Shaping an antibody against the TrpR-like protein YerC/YecD

Our target is the TrpR-like protein YerC/YecD from the Terrabacteria group, possibly just one domain of it.

Here is the target sequence: MEYKYKAMGEEINELYRAILKLNSIEECYKFFDDLCTINEIEAFGQRLEVAKLIDQKVTYQEIERRTGVSAATISKISKAYMYGPGGYKLIIEKLKD

The site combines helical residues, including Tyr60, Lys76, Lys79, Met82 and Tyr83, with loop residues such as Lys4, Tyr5, Lys6, Lys57, Gly84 and Pro85.

We start from this antibody Fv: VH: EVQLVQSGPELKKPGASVKVSCKASGYTFTDYALNWVRQAPGQGLEWMGWIDTTSGKPTYADDFKGRFVFSLDTSVSTAYLQISSLKAEDTAVYYCERIGPGNNWGQGTLVTVSS VL: DIQVTQSPSSLSASVGDRVTITCITSTDDVDLVNWYQQKPGKVPKLLISGTVYLQPGVPSRFSGSGSGTDFTLTISSLQPEDVATYYCLQFFDEPDTFGQGTKVEIK

Predicted structure:
């Protein structure tokens, strides 16, 4: 049985193939600067930072203090961490290497 | 094995109070938050709110702000729902639910409020 | 608050039929919807988390999908053991909101 994901299709696969070709932070800056707005890039970075803190069992109050992210946003990220397909856990583990 | 074991059924008169317990085992209690969910007889599920087991901070849905209080005793891995000034419309099964993959529900606690 | 309208409220279908249950949210870009099954006299069970993620031990005939405001649970081939009430839950914004439920029966 195949997993289903939120957005699927050949266009989405091609996006992920492109991302898998990135080999440096500089290449990521170039591609995501073209692909995304500033607000989108900042939001993605914020979500990853909050997810890392959730993985470390930091309290919501302390996460809010450290990051300035609202409790409502932290709650949404926490629920994605807990109910999602394990993408945050996967990438957090890989970043430790 | 993850288990959530709730306290037994309660029969109460209007105006009384009740405290439902939910004892967790099989995992680190403070790793996962808990939802409280209500189901009146013959009715659907109703989200009451959740409690952050790390901080003890509750969040309530609007209809449950006031008479409903979530609390914890982390030393015995137990969450509590207290309902004060009980009304007949509080008659329901009350569930605790661990927020996480695999999803675990307590068996439910029937609270009956009748004159 | 995000309103969730679930349809139909009940349905009756034959074994082997494809069954579709829909939740419509009052706000766009919701993508955090769970689907639960509650068999008569039993506690609810999570089938699908995060709109699309099938839970361990759940038969592959169950699937979830959705975009924007429309979210669906599909049973590709209805089985006798699928007689239950099905609920969606949005948890994109607090308060989390259940749909009112869909009772599924066999003809």
């Amino acid at each position: 049985m195949e997993y289903k994901y939120k957005a699927m299709g050949e266009e989405i696969n091609e996006l992920y193939r492109a991302i898998l070709k990135l080999n440096s932070i500089e290449e990521c800056y170039k591609f995501f600067d073209d692909l995304c707005t500033i607000n989108e890039i900042e939001a993605f970075g914020q979500r990853l930072e909050v997810a890392k803190l959730i993985d470390q069992k930091v309290t919501y109050q302390e996460i809010e203090r450290r990051t300035g992210v609202s409790a409502a946003t932290i709650s949404k990220i926490s629920k994605a961490y807990m109910y999602g397909p394990g993408g945050y856990k996967l990438i957090i583990e890989k970043l430790k290497d | 094995e993850v288990q959530l074991v709730q306290s037994g059924p309660e029969l109460k008169k209007p105006g009384a109070s009740v405290k439902v317990s939910c004892k967790a085992s099989g995992y680190t209690f403070t790793d996962y938050a808990l939802n409280w969910v209500r189901q009146a007889p013959g009715q659907g599920l109703e989200w009451m709110g959740w409690i952050d087991t790390t901080s003890g901070k509750p969040t309530y849905a609007d209809d449950f702000k006031g008479r409903f209080v979530f609390s914890l005793d982390t030393s015995v891995s137990t969450a509590y729902l207290q309902i004060s000034s009980l009304k007949a419309e509080d008659t329901a099964v009350y569930y605790c639910e661990r927020i996480g993959p695999g999803n675990n529900w307590g068996q439910g606690t029937l609270v009956t409020v009748s004159s | 608050d995000i309103q969730v309208t679930q349809s139909p409220s009940s349905l009756s279908a034959s074994v082997g039929d494809r069954v579709t249950i829909t939740c419509i949210t009052s706000t766009d870009d919701v993508d955090l919807v769970n689907w639960y099954q509650q068999k008569p006299g039993k506690v609810p069970k999570l089938l699908i988390s995060g709109t699309v993620y099938l839970q361990p031990g759940v038969p592959s005939r169950f699937s979830g999908s959705g975009s924007g405001t429309d979210f669906t649970l599909t049973i590709s081939s209805l089985q006798p053991e699928d007689v239950a009430t099905y609920y969606c839950l949005q948890f994109f914004d607090e308060p989390d909101t259940f749909g009112q439920g869909t009772k599924v029966e066999i003809k």

Numbering runs sequentially along each chain, rather than by an antibody convention. Every structure and effect here comes from a computer model's assessment of the interface, not from measurement. Each step edits the incumbent, the best design so far, and is compared with it.

We begin with heavy Glu97→Arg/light Val52→Pro. Glu97 grazes target Tyr83, while Val52, in CDR-L2, rests against target Lys4, Tyr5 and Lys6. From what the model says, the pair likely diminishes binding greatly. No reliable complex emerges. Reversing a charge or stiffening the loop could each be responsible.

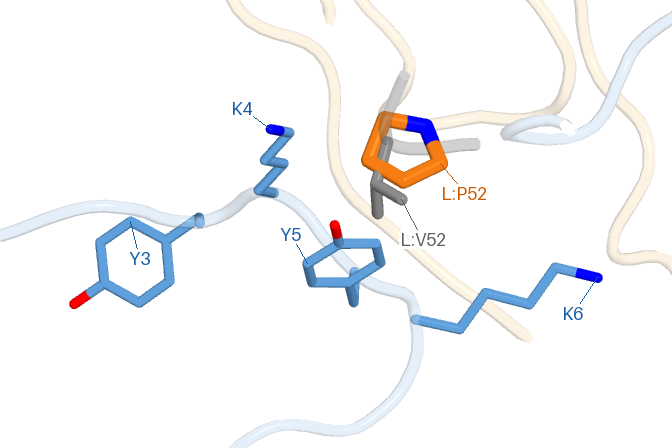
Light Val52→Pro beside target Tyr3, Lys4, Tyr5 and Lys6, with the old side chain gray, the new one orange and the target blue. In every panel, a dashed line is a polar contact in that particular model; the text follows the consensus of the predictions, so the two can differ.

Next comes heavy Asp52→Glu/Pro101→Arg. Asp52 hardly reaches target Tyr60, and Pro101, in CDR-H3, lies against target Met82. Given these edits, the variant is expected to surpass the incumbent, and we keep both. The longer Glu52 settles against Tyr60. Arg101 meets target Tyr83 and Gly84 and makes a backbone-to-backbone hydrogen bond with Met82. Proline lacks an amide hydrogen, so replacing it may be what permits that bond.

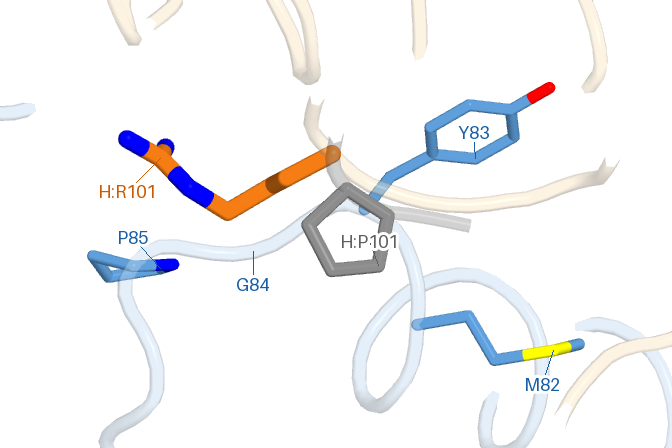
Heavy Pro101→Arg with target Met82, Tyr83, Gly84 and Pro85.

Now consider light Leu32→Tyr/Phe91→Asp. Leu32 brushes target Lys6, and Phe91, in CDR-L3, sits against target Lys79 and Tyr83. Engineered into the incumbent, these edits sharply loosen predicted binding. The model cannot place the antibody with confidence. Burying a charge where a hydrophobic ring sat is a plausible cause.

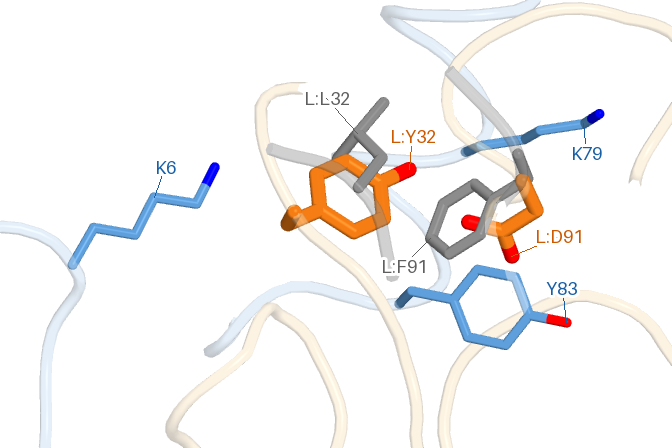
Light Phe91→Asp/Leu32→Tyr, overlaid on the incumbent's pose, with target Lys6, Lys79 and Tyr83.

In light Asn34→Met/Asp96→Glu, we change a residue resting on target Tyr83 and another forming a salt bridge with target Lys79. The model says binding likely falls a long way, and it offers no dependable pose. Both replacements are longer, so perhaps this region has little spare room, even when charge is conserved.

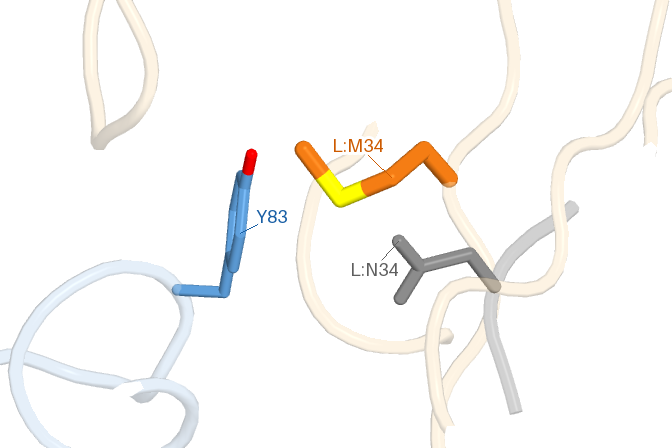
Light Asn34→Met next to target Tyr83.

The following step is heavy Lys57→Glu/light Phe92→Asp. Heavy Lys57 has no lasting partner, and Phe92 only skims target Lys76. This variant is expected to outdo the incumbent and takes its place. Glu57 hydrogen-bonds to target Gln61, while Asp92 takes over the Lys76 salt bridge from light Asp93. Heavy Trp50 also gains contact with target Lys79. Extra negative charge probably suits this lysine-rich surface.

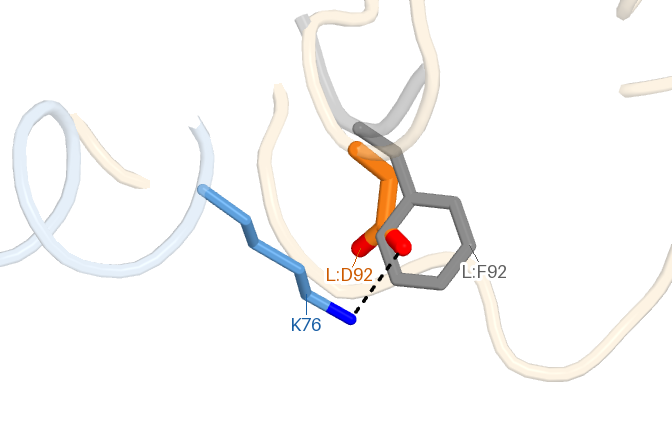
Light Phe92→Asp and target Lys76.

Then we try heavy Trp50→Val/light Ser49→Met. Trp50 spans target Tyr60, Ser75 and Lys79. Ser49, a framework residue, nestles against target Tyr83 and hydrogen-bonds to its backbone. Built into the incumbent, the pair severely loosens predicted binding, leaving no trustworthy complex. Valine presumably cannot cover the same surface, and methionine lacks serine's hydroxyl.

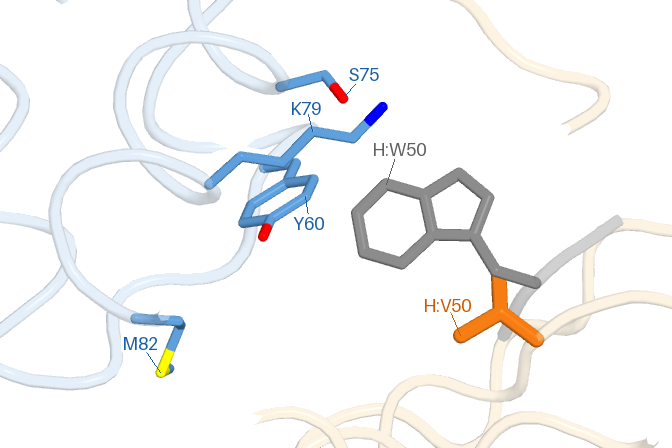
Heavy Trp50→Val with target Tyr60, Ser75, Lys79 and Met82.

We turn to heavy Glu52→Asp/Thr54→Gly. Glu52 leans on target Tyr60, and Thr54 lightly touches target Lys57 and Thr59. From what the model says, this likely diminishes binding. Asp52 scarcely reaches Tyr60, and Gly54 holds no stable contact. That fits the idea that glutamate's length matters, although the glycine may share the cost.

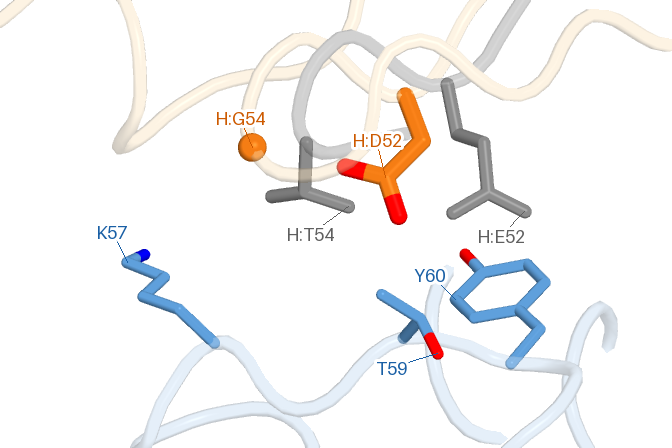
Heavy Glu52→Asp/Thr54→Gly near target Lys57, Thr59 and Tyr60.

In CDR-H3 we make heavy Gly100→Phe/Arg101→Trp. Gly100 grazes target Met82 and Tyr83, and Arg101 has its backbone bond to Met82. The variant is expected to fall far short of the incumbent. No convincing pose is found, perhaps because bulky rings crowd a loop whose backbone must approach the target closely.

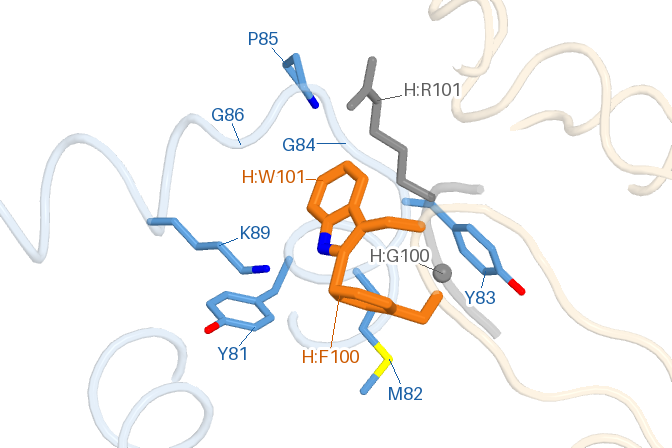
Heavy Arg101→Trp/Gly100→Phe with target Tyr81 through Gly86 and Lys89.

In CDR-H1 we make heavy Thr30→Pro/Asp31→Leu. Thr30 brushes target Lys57, with which Asp31 forms a salt bridge. Engineered into the incumbent, these edits loosen predicted binding. Pro30 has no consistent contact, and Leu31 rests against the lysine but cannot pair with its charge, which is the likely loss.

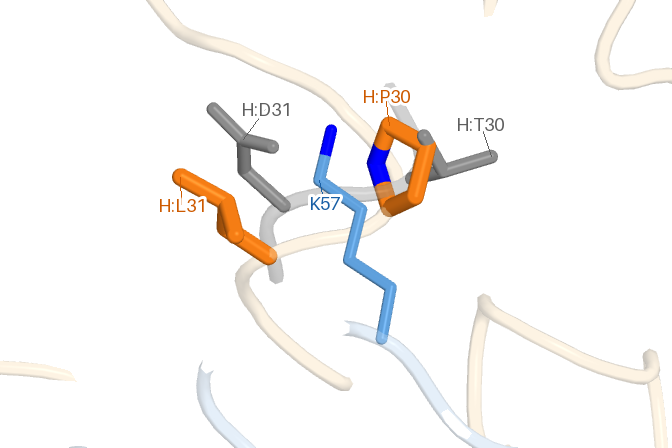
Heavy Asp31→Leu/Thr30→Pro beside target Lys57.

Next is heavy Thr30→Val/light Leu32→Tyr. Thr30 still skims target Lys57, and Leu32 now lies against target Lys76. The model suggests weaker binding. Val30 has no steady partner. Tyr32 contacts target Lys6 and Ala80 and hydrogen-bonds to Lys6, but light Asp31 and Val52 lose their hold on that lysine, and light Gly64 loses a backbone bond to target Lys4. The tyrosine seems to displace more than it adds. Since a pose survives here, Asp91 looks the likelier cause of the earlier collapse.

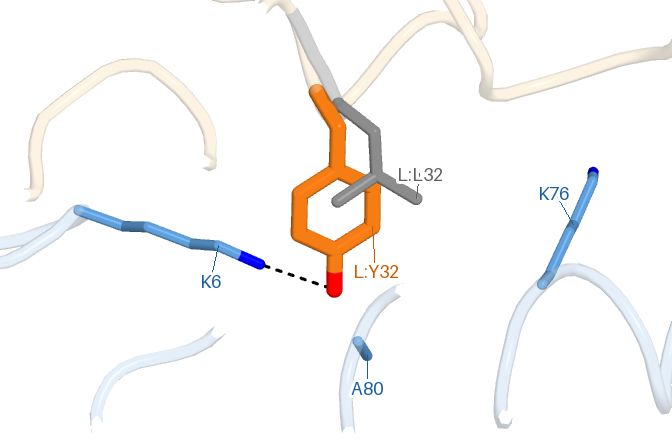
Light Leu32→Tyr with target Lys6, Lys76 and Ala80.

Now take heavy Glu97→Leu/light Tyr53→Asn. Glu97 is at the fringe of target Tyr83, while Tyr53 covers target Tyr5, Gly84 and Pro85. The variant is expected to trail the incumbent by a wide margin, and the model settles on no pose. Losing the ring may uncouple those target loops from CDR-L2. Glu97 may also matter, though its faint contact would not explain why.

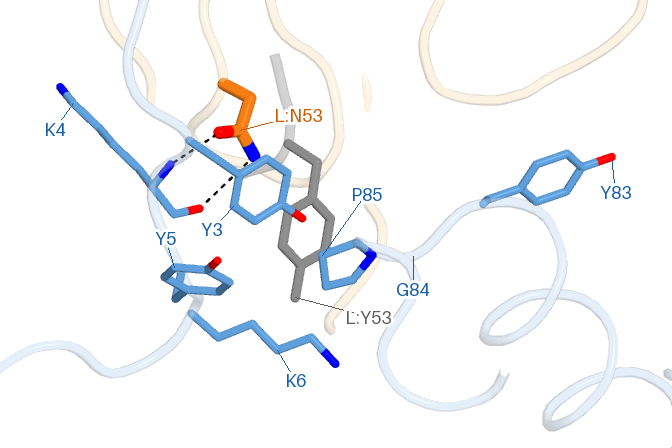
Light Tyr53→Asn with target Tyr3 through Lys6 and Tyr83 through Pro85.

With heavy Ala33→Val/Ile99→Leu, both original residues touch target Met82, and Ile99 also meets target Tyr83. Introduced into the incumbent, the pair loosens predicted binding. Those contacts persist, and heavy Glu52 even gains a hydrogen bond to the backbone of target Tyr60, so the contacts leave this decline unexplained.

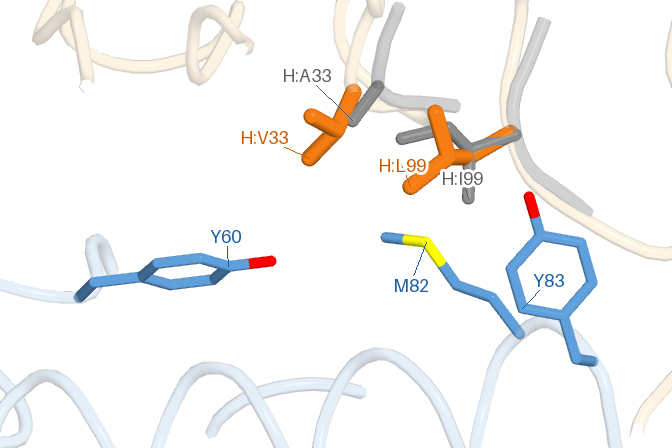
Heavy Ile99→Leu/Ala33→Val near target Tyr60, Met82 and Tyr83.

We move to heavy Ala33→Asn/light Phe91→Leu. Ala33 sits against target Met82, and Phe91 against target Lys79 and Tyr83. From what the model says, this likely enhances binding greatly, and it becomes the incumbent. Leu91 keeps both partners and adds a hydrogen bond from its backbone to Lys79. Asn33 merely grazes target Tyr60. Heavy Tyr32 takes up Met82, while heavy Asp31 and Glu52 settle against target Lys57 and Thr59, respectively. Heavy Trp50 lets go of Lys79, heavy Ile99 of Met82, and light Leu32 of target Lys76. The interface may be reseating more snugly, but we cannot credit either edit alone.

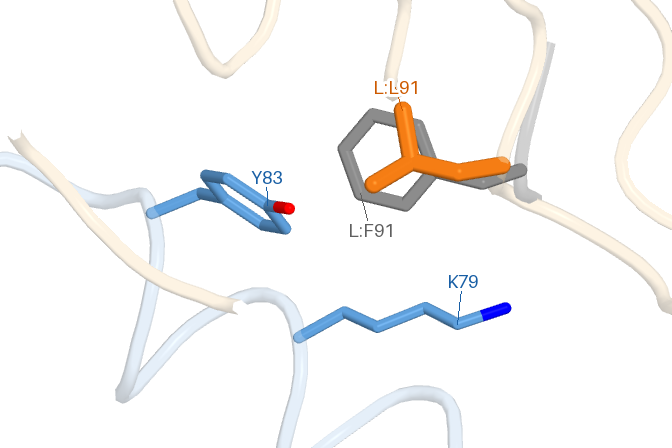
Light Phe91→Leu with target Lys79 and Tyr83.

Then comes heavy Thr54→Gly/Ile99→Met. Thr54 brushes target Lys57 and Thr59, and Ile99 rests on target Tyr83. The variant is expected to fall short of the incumbent. Gly54 retains only a faint touch on Thr59. Met99 shifts to target Met82, which heavy Tyr32 loses. Isoleucine's branched shape may fit best here, though Gly54 also featured in an earlier decline.

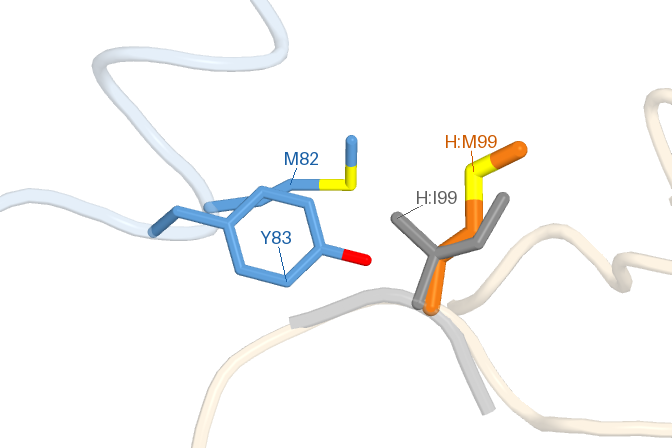
Heavy Ile99→Met with target Met82 and Tyr83.

Consider heavy Gly100→Val/light Tyr53→Met. Gly100 now hydrogen-bonds through its backbone to target Tyr83, and Tyr53 covers target Tyr5, Gly84 and Pro85. Engineered into the incumbent, these edits markedly loosen predicted binding. Val100 loses the bond, Met53 loses Tyr5, and heavy Tyr32 leaves target Met82. As before, position 100 seems to lack room for a side chain, and position 53 seems to need its ring.

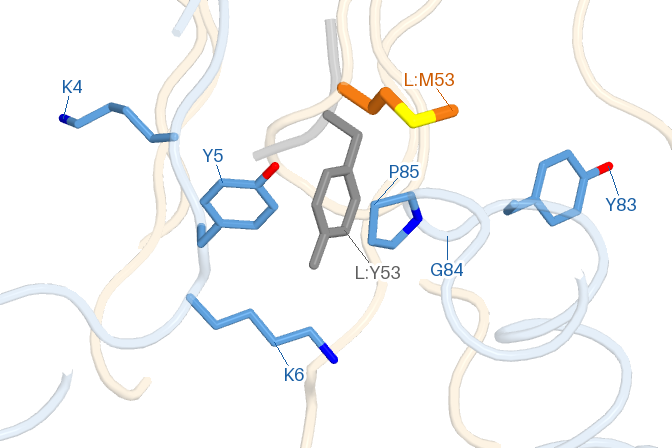
Light Tyr53→Met with target Lys4, Tyr5, Lys6, Tyr83, Gly84 and Pro85.

The best design overall therefore carries heavy Ala33→Asn/Asp52→Glu/Lys57→Glu/Pro101→Arg and light Phe91→Leu/Phe92→Asp. Its interface is confidently modelled, and it is predicted to bind far better than the starting antibody.

Here is its sequence: VH: EVQLVQSGPELKKPGASVKVSCKASGYTFTDYNLNWVRQAPGQGLEWMGWIETTSGEPTYADDFKGRFVFSLDTSVSTAYLQISSLKAEDTAVYYCERIGRGNNWGQGTLVTVSS VL: DIQVTQSPSSLSASVGDRVTITCITSTDDVDLVNWYQQKPGKVPKLLISGTVYLQPGVPSRFSGSGSGTDFTLTISSLQPEDVATYYCLQLDDEPDTFGQGTKVEIK

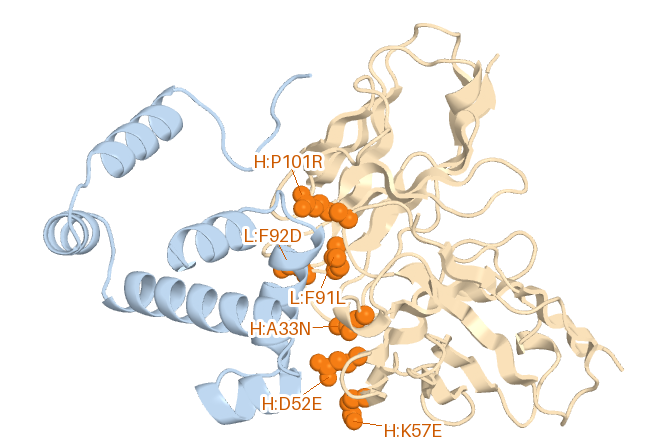
The whole final complex, with the target pale blue, the antibody pale orange and side chains that differ from the start as orange spheres.

So what does this target want? The predictions favor a close fit around target Met82 and Tyr83: isoleucine at heavy 99, glycine at heavy 100, a backbone free to hydrogen-bond at heavy 101, serine at light 49 and leucine at light 91. They favor aromatic rings at heavy 32, heavy 50 and light 53, covering target Met82, Tyr60 and the Tyr5 and Pro85 loops, respectively. Light Val52 adds packing against target Lys4 and Tyr5, and heavy Glu52 has the length to reach target Tyr60.

They also favor acids facing the lysines: heavy Asp31 for target Lys57, light Asp31 for target Lys6, and light Glu94 and Asp96 for target Lys79. Heavy Glu57 and light Asp92 helped as a pair, though their contacts are not evident in the final model.

With the caution that every edit came with a partner, the predictions argue against bulk at heavy 100 or light 32, charge at light 91, removing the ring at heavy 50 or light 53, and replacing heavy Glu97.